# An antibody Fv against a Bradyrhizobium DUF6894 protein

The binder covers a mixed surface on its target, a DUF6894 family protein from an unclassified Bradyrhizobium. A helical face bearing charged, polar and nonpolar side chains lies beside hydrophobic strand residues and a loop.

Target: MGLYFFDIQIGGAPRSVDEEGERFPDLDAARVEAGLALCNLGRDLMYTGQTVSEITIWVRDEIGEVMHAKLEFRISRLN

Starting Fv: VH: QVQLVQSGAEVKKPGSSVKVSCKASGGRKIQSTLHWVRQAPGQGLEYLGYIYTFVELENYNEKFKGRVTITADKSTSTAYMELSSLRSEDTAVYYCARLEFRLRGGDEIYWGQGTMVTVSS VL: DVVMTQSPLSLPVTLGQPASISCRSSQSLVDFDGNTYLYWFQQRPGQSPRRLIYKASNRDSGVPDRFSGSGSGTDFTLKISRVEAEDVGVYYCMQDVRGLYTFGQGTKLEIK

Predicted complex (target, then binder):
């Protein structure tokens, strides 16, 4: 079990910092959680009418950053 | 255990605005949404919109776009719904509901106690 | 928008007897993942709504097993196998397709 923190940045907005953290069995479990959070946020971001964005989730343990995950999408109209 | 406590009843005049608060205790911060639903006296439920409170990403029912604003304050675990240009038809009980996402099975949902807003001349 | 239509709108039931509430959507609520995004809520007099059923047929935590949901596509049913006094209230179906929710008109359940 480890304590992991998930900081989230959407586009150019300031990073939302996770100060509480959450316990997971290992880093692979934390990786899956980050990926699912990306998918959930990406889906809802599309429903807000945004056509260009990226979402970055920084995963930290108690020592420091251990990984990040990024989702990018861009929707372009073709004339 | 997640609990949602809403601000008290309000009486407003047509054309003014109202801001209802919803304070949460407990629960998961990064995978939850806060929803607003209203109910006019003797009527059914009507959906207003939601916010991802951790990242302050919101979406609104098209019917209320331009009049409703949903915000959150992470430091106090409080969400707000503001409805402007009030009309008598906006008289209703306003509920907040918190949805906590789960990967498997259903989400968990928690409700506030409701806030009566009366719009009268 | 997806229109949700409930029937009946008023449902008087004898205590201990079954009750059935129908809900029809104007569009299929089945998504590509095979889930059906249909939900049932109960609102007891003077209380906030409470979710009973999620994704058409799954009982929410703490909901008695006398409640069951069924159906697919556009036609759905909430059943109460044996109505109890505490079941009095208004029942709503709701859809969650594309992140925009809409409710049915509600069905008022009363004990005869």
């Amino acid at each position: 079990m480890g304590l992991y923190f998930f900081d989230i940045q959407i586009g150019g907005a300031p990073r939302s910092v996770d100060e509480e953290g959450e316990r997971f069995p290992d880093l692979d479990a934390a990786r899956v959680e980050a990926g699912l959070a990306l998918c959930n946020l990406g889906r809802d971001l599309m429903y807000t009418g945004q056509t260009v964005s990226e979402i970055t989730i920084w995963v930290r343990d108690e020592i420091g950053e251990v990984m990040h995950a990024k989702l990018e999408f861009r929707i372009s109209r073709l004339n | 255990q997640v609990q949602l406590v809403q601000s008290g009843a309000e009486v407003k005049k047509p054309g003014s605005s109202v801001k209802v608060s919803c304070k949460a205790s407990g629960g998961r911060k990064i995978q939850s949404t806060l929803h607003w639903v209203r109910q006019a006296p003797g009527q059914g439920l009507e959906y207003l919109g939601y916010i991802y409170t951790f990242v302050e990403l919101e979406n609104y029912n098209e019917k209320f776009k331009g009049r409703v604003t949903i915000t959150a304050d992470k430091s106090t675990s409080t969400a707000y719904m503001e409805l402007s240009s009030l009309r008598s038809e906006d008289t209703a009980v306003y509920y907040c509901a918190r949805l906590e996402f789960r990967l498997r099975g259903g989400d968990e949902i928690y409700w506030g106690q409701g806030t009566m807003v009366t719009v009268s001349s | 928008d997806v229109v949700m239509t409930q029937s009946p709108l008023s449902l008087p039931v004898t205590l201990g007897q079954p009750a059935s509430i129908s809900c029809r959507s104007s569009q299929s609520l089945v998504d590509f993942d095979g889930n059906t995004y249909l939900y049932w809520f109960q609102q007891r007099p003077g209380q906030s709504p409470r979710r009973l059923i999620y994704k058409a047929s799954n009982r929410d935590s703490g909901v008695p097993d006398r409640f069951s949901g069924s159906g697919s596509g556009t036609d759905f049913t909430l059943k109460i196998s044996r109505v109890e006094a505490e079941d009095v209230g208004v029942y709503y179906c709701m859809q969650d397709v594309r992140g925009l929710y809409t409710f049915g008109q509600g069905t008022k359940l009363e004990i005869k």

Every structure and binding outcome here is a computational prediction, and none comes from an experiment. Numbering is sequential along each chain, and binder residues are labelled heavy or light. Each design is compared with its parent, the best design so far, and only improvements are carried forward.

## 1. Heavy L57K

Heavy L57, in CDR-H2, rests against target L45. For the L57K variant, the predicted affinity declines. The lysine touches target I10 instead, which suggests that a charged side chain is a poor replacement in this leucine pair.

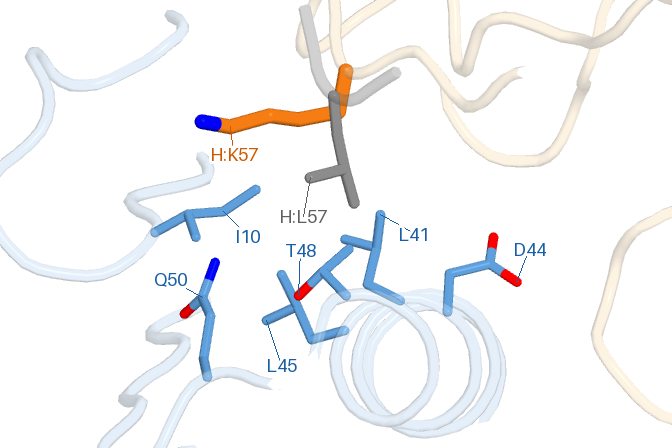
Heavy L57K is shown with the old side chain gray, the new one orange, and target residues including I10 and L45 blue. Dashes in these pictures mark polar contacts in a single prediction; a bond that most other predictions lack is treated as absent in the text.

## 2. Heavy R28Y, Y52K, F54Y and E58N

In CDR-H1, heavy R28 forms salt bridges with target E22 and E33. In CDR-H2, heavy Y52 contacts target N40, L41 and D44, heavy F54 covers target I8 and loop residues S16 to D18, and heavy E58 grazes target T48.

As a result of these mutations, computed affinity decreases. Heavy K52 pairs with target D44 and heavy Y54 hydrogen-bonds to target D18, but the arginine's salt bridges and the tyrosine's packing against target L41 disappear. The new polar contacts apparently fail to compensate, though no single mutation can be blamed.

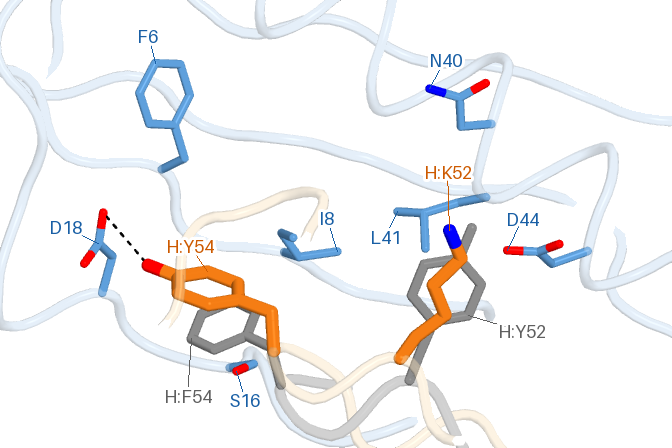
Heavy F54Y and Y52K appear with target I8, D18, L41 and D44.

## 3. Heavy V55Q

Heavy V55, in CDR-H2, sits against target strand residues I8 and I10. If V55Q is introduced, binding is expected to weaken. The variant cannot be placed reliably, but a polar amide probably suits these isoleucines less well than a compact hydrocarbon does.

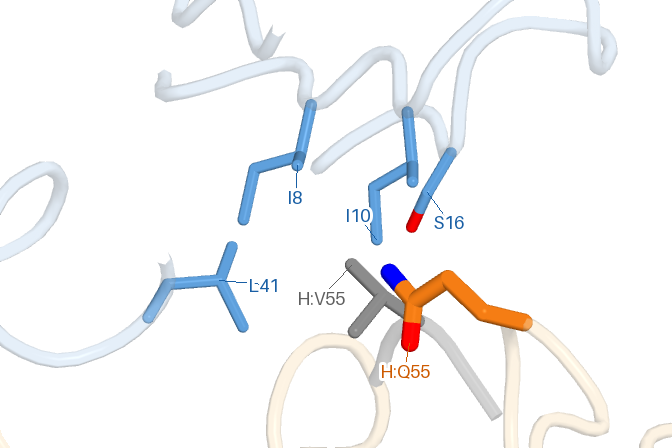
Heavy V55Q appears with target I8, I10, S16 and L41.

## 4. Heavy I30V

Heavy I30, in CDR-H1, touches target F6. For the I30V variant, modelled affinity holds steady. The valine contacts target D18 instead, and light D96 gains a backbone hydrogen bond with target R43. A slightly smaller nonpolar side chain seems tolerable, but the parent keeps isoleucine.

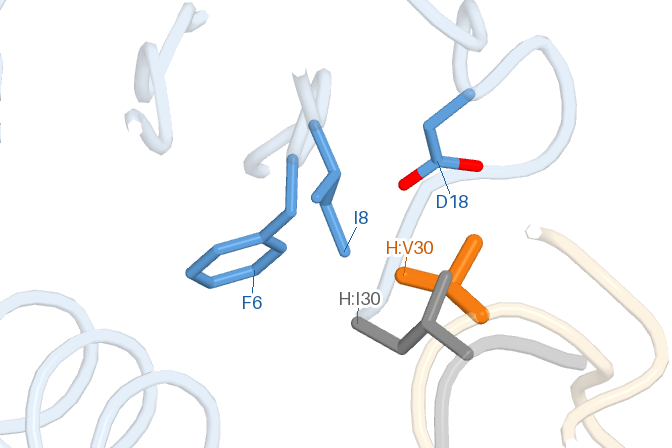
Heavy I30V appears with target F6, I8 and D18.

## 5. Heavy R28K

Heavy R28 pairs with target E22 and E33. With R28K, predicted affinity holds. Lysine retains only the bridge to target E33, so bridging both glutamates appears dispensable.

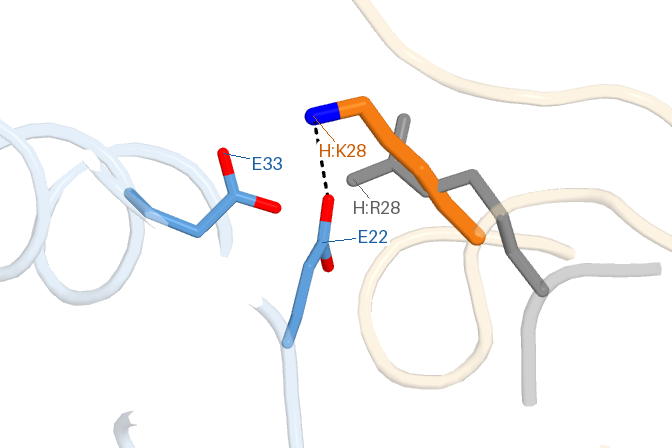
Heavy R28K appears with target E22 and E33.

## 6. Heavy K29H, F54K and V55F; light R98L

Heavy K29 forms a salt bridge with target E20, heavy F54 and V55 cover the patch around target I8, and light R98, in CDR-L3, lies against target Y47. If these mutations are introduced, binding is expected to weaken greatly. No dependable pose emerges. Added charge and bulk at the hydrophobic patch are plausible causes, but neither is isolated.

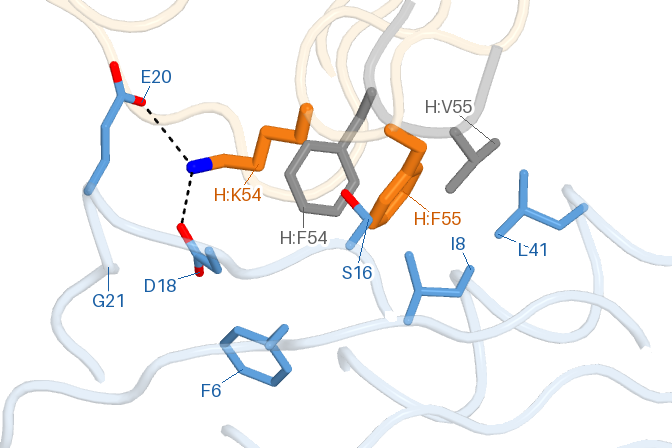
Heavy F54K and V55F appear with target F6, I8, S16 and D18.

## 7. Heavy F54L

Heavy F54 spans target I8, S16, V17 and D18. For the F54L variant, computed affinity declines. Its contacts are uncertain, but because leucine is also nonpolar, the result suggests that the flat ring matters.

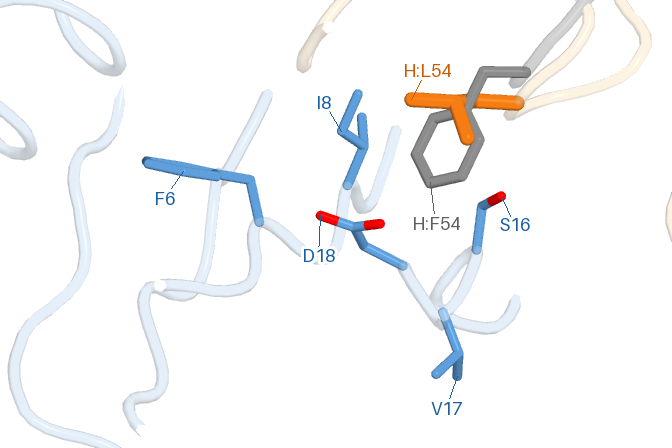
Heavy F54L appears with target I8, S16, V17 and D18.

## 8. Heavy Q31K, L57Y and F101H; light G99F

Heavy Q31, in CDR-H1, hydrogen-bonds to target E33, and heavy L57 meets target L45. Heavy F101, in CDR-H3, has no consistent partner, while light G99 brushes target Y47. As a result of these mutations, predicted affinity decreases. Without a trustworthy pose, contacts cannot explain the loss.

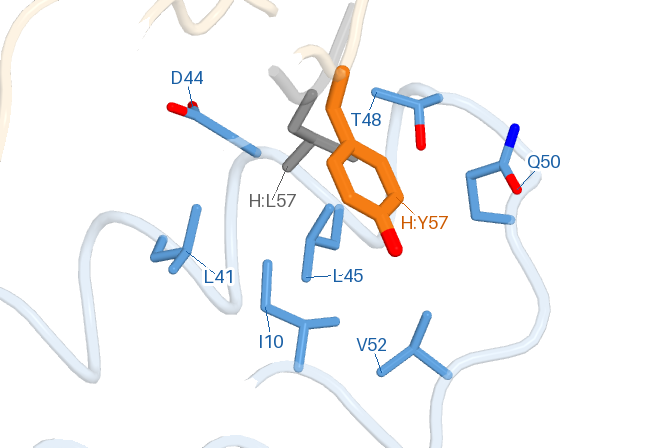
Heavy L57Y appears with target I10, L41, L45 and T48.

## 9. Heavy Q31D, V55A and L57Y; light G99V

Heavy Q31 meets target E33, heavy V55 and L57 cover target I8, I10 and L45, and light G99 skims target Y47. If these mutations are made, binding is predicted to weaken sharply. The new pose is uncertain. Aspartate might repel target E33, and alanine might leave the isoleucines poorly covered, but the effects cannot be separated.

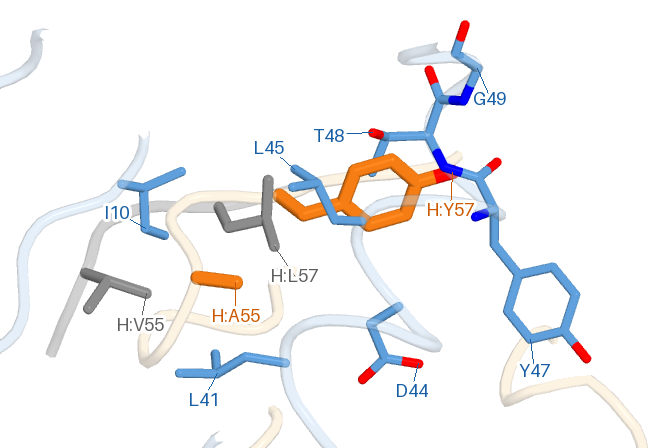
Heavy V55A and L57Y, overlaid on the parent's pose, appear with target I10, L41 and L45.

## 10. Heavy Y52W

Heavy Y52 lies against target L41 and D44, hydrogen-bonding to D44 and the backbone of target N40. For the Y52W variant, predicted affinity improves, and this design becomes the parent.

Tryptophan packs across target N40, L41 and D44 and still hydrogen-bonds to the aspartate. Nearby, heavy Y50 gains a hydrogen bond to target D44, while heavy Q31 gains one to target N40 and touches target L36. The indole probably helps by covering more of the helix while keeping a hydrogen-bond donor.

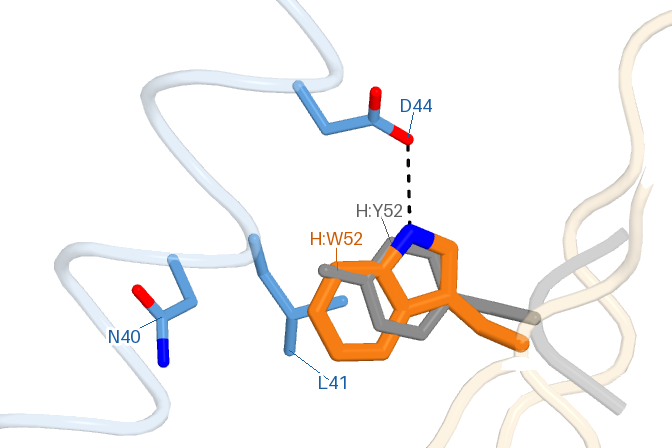
Heavy Y52W appears with target N40, L41 and D44.

## 11. Heavy F101Y

In the new parent, heavy F101 just reaches target N40. With F101Y, modelled affinity holds. Tyrosine settles more fully against that asparagine, apparently to little benefit, and the parent is unchanged.

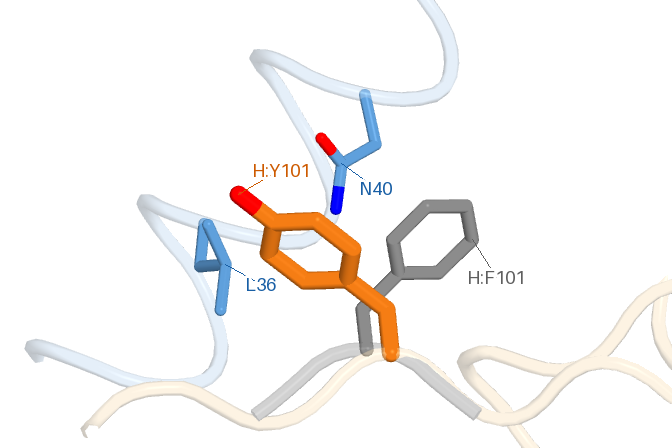
Heavy F101Y appears with target L36 and N40.

## 12. Heavy Y50N, F54S and V55R; light R98D

Heavy Y50 hydrogen-bonds to target D44, heavy F54 and V55 cover the strand patch, and light R98 now only grazes target Y47. If these mutations are introduced, binding is expected to weaken greatly.

The binder shifts. Heavy N50 loses touch with the target, heavy S54 makes only glancing contacts, and heavy R55 lies on target I10 and A13. Losing both aromatic rings may contribute, although their individual effects are unknown.

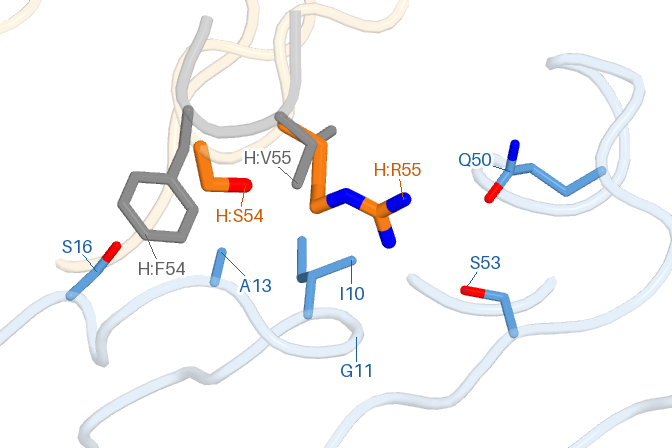
Heavy V55R and F54S appear with target I10, A13 and S16, with the parent overlaid on the variant's pose.

## 13. Heavy F54H, R104G and I109L; light R98Q

Heavy F54 covers target I8 and the adjacent loop, heavy R104 and I109 in CDR-H3 lack stable target contacts, and light R98 brushes target Y47. For this variant, computed affinity holds steady, so the parent stays.

Heavy H54 packs against target I8, S16 and D18 and hydrogen-bonds to the backbone of target F6. Light Q98 rests on target Y47, and heavy R28 gains salt bridges to target D18 and E20. Histidine may preserve the useful flat shape, though the other changes could mask a cost.

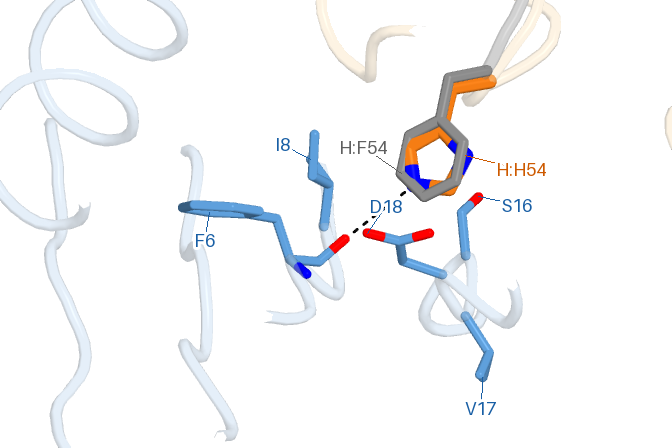
Heavy F54H appears with target F6, I8, S16 and D18.

## 14. Heavy Q31N and F101Y; light G99T and Y101W

Heavy Q31 hydrogen-bonds to target E33 and N40 and touches target L36 and A37. Heavy F101 grazes target N40, light G99 grazes target D44, and light Y101 has no regular target partner. As a result of these mutations, predicted affinity increases, and all four pass into the new parent.

Heavy N31 keeps a hydrogen bond to target E33 and adds bonds to the backbone of target E33 and A37. Heavy Y101 packs against target N40, light T99 against target D44, and heavy I30 now against target I8 and E33. Light W101 makes no lasting contact. The shorter amide and the threonine may fit the helix more closely. Heavy F101Y was neutral alone, so the gain probably needs at least one of the other mutations.

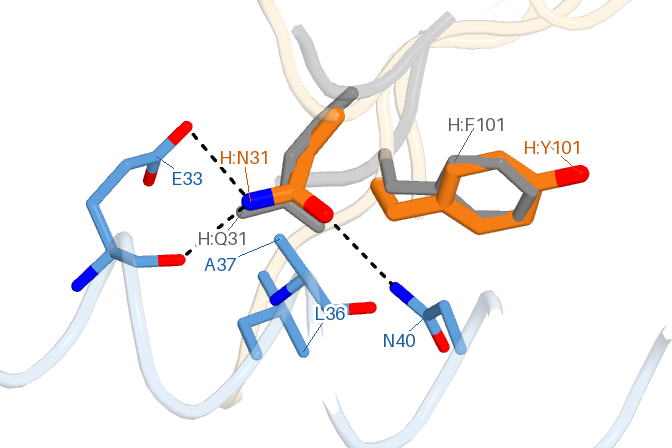
Heavy Q31N and F101Y appear with target E33, L36, A37 and N40.

## 15. Heavy R28S, W52T and Y101Q; light Y37Q

Heavy W52 engages target N40, L41 and D44, and heavy Y101 lies on target N40. Heavy R28 and light Y37, in CDR-L1, only skim target E22 and R43, respectively. If these mutations are made, binding is predicted to weaken sharply.

Heavy T52 scarcely reaches target D44, and heavy S28 and light Q37 lack steady contacts, although heavy Q101 hydrogen-bonds to target N40. Losing the indole's broad contact is a plausible cause, but it is not tested alone.

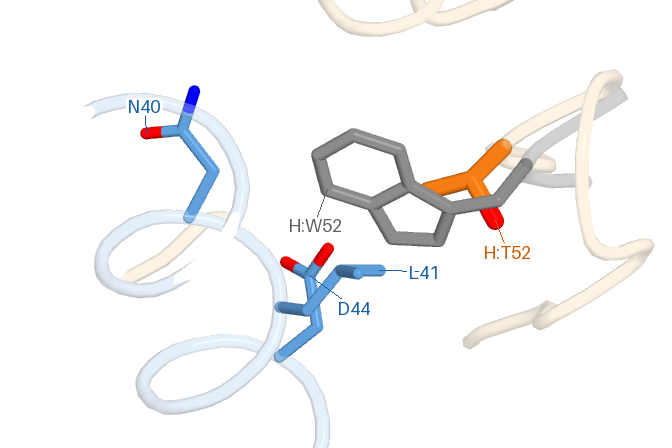
Heavy W52T appears with target N40, L41 and D44.

## What this target wants from a binder

Design 14 is the best overall, with a confidently modelled interface and far better predicted binding than the start. It carries heavy Q31N, Y52W and F101Y with light G99T and Y101W.

Final Fv: VH: QVQLVQSGAEVKKPGSSVKVSCKASGGRKINSTLHWVRQAPGQGLEYLGYIWTFVELENYNEKFKGRVTITADKSTSTAYMELSSLRSEDTAVYYCARLEYRLRGGDEIYWGQGTMVTVSS VL: DVVMTQSPLSLPVTLGQPASISCRSSQSLVDFDGNTYLYWFQQRPGQSPRRLIYKASNRDSGVPDRFSGSGSGTDFTLKISRVEAEDVGVYYCMQDVRTLWTFGQGTKLEIK

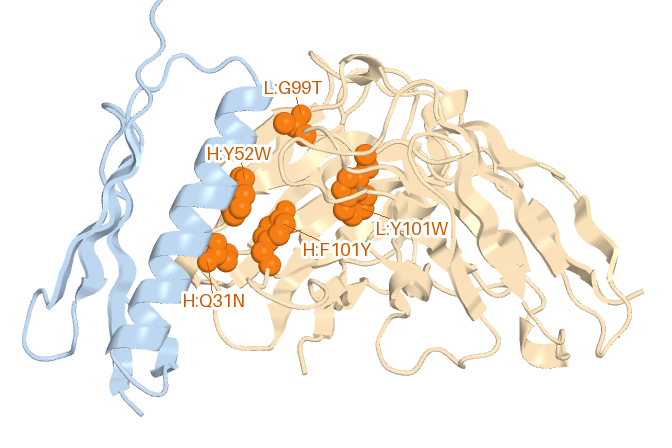
The final complex shows the target in pale blue and the binder in pale orange, with side chains that differ from the start as orange spheres.

On the target's helical face, the predictions favor broad packing combined with hydrogen bonds. Heavy W52 has the clearest support, covering target N40 and L41 and joining heavy Y50 in bonding to target D44. A short amide at heavy 31, tyrosine at heavy 101 and threonine at light 99 are supported only as part of a group. Light D31 pairs with target R43 and light F32 meets target Y47, though neither is varied.

Around target F6, I8, I10 and L45, the predictions favor nonpolar cover: isoleucine or valine at heavy 30, a flat ring at heavy 54, compact valine at heavy 55 and leucine at heavy 57. They argue against lysine at heavy 57, glutamine at heavy 55 and loss of the ring at heavy 54. With less certainty, they also disfavor removing the aromatic side chains at heavy 50 and 52.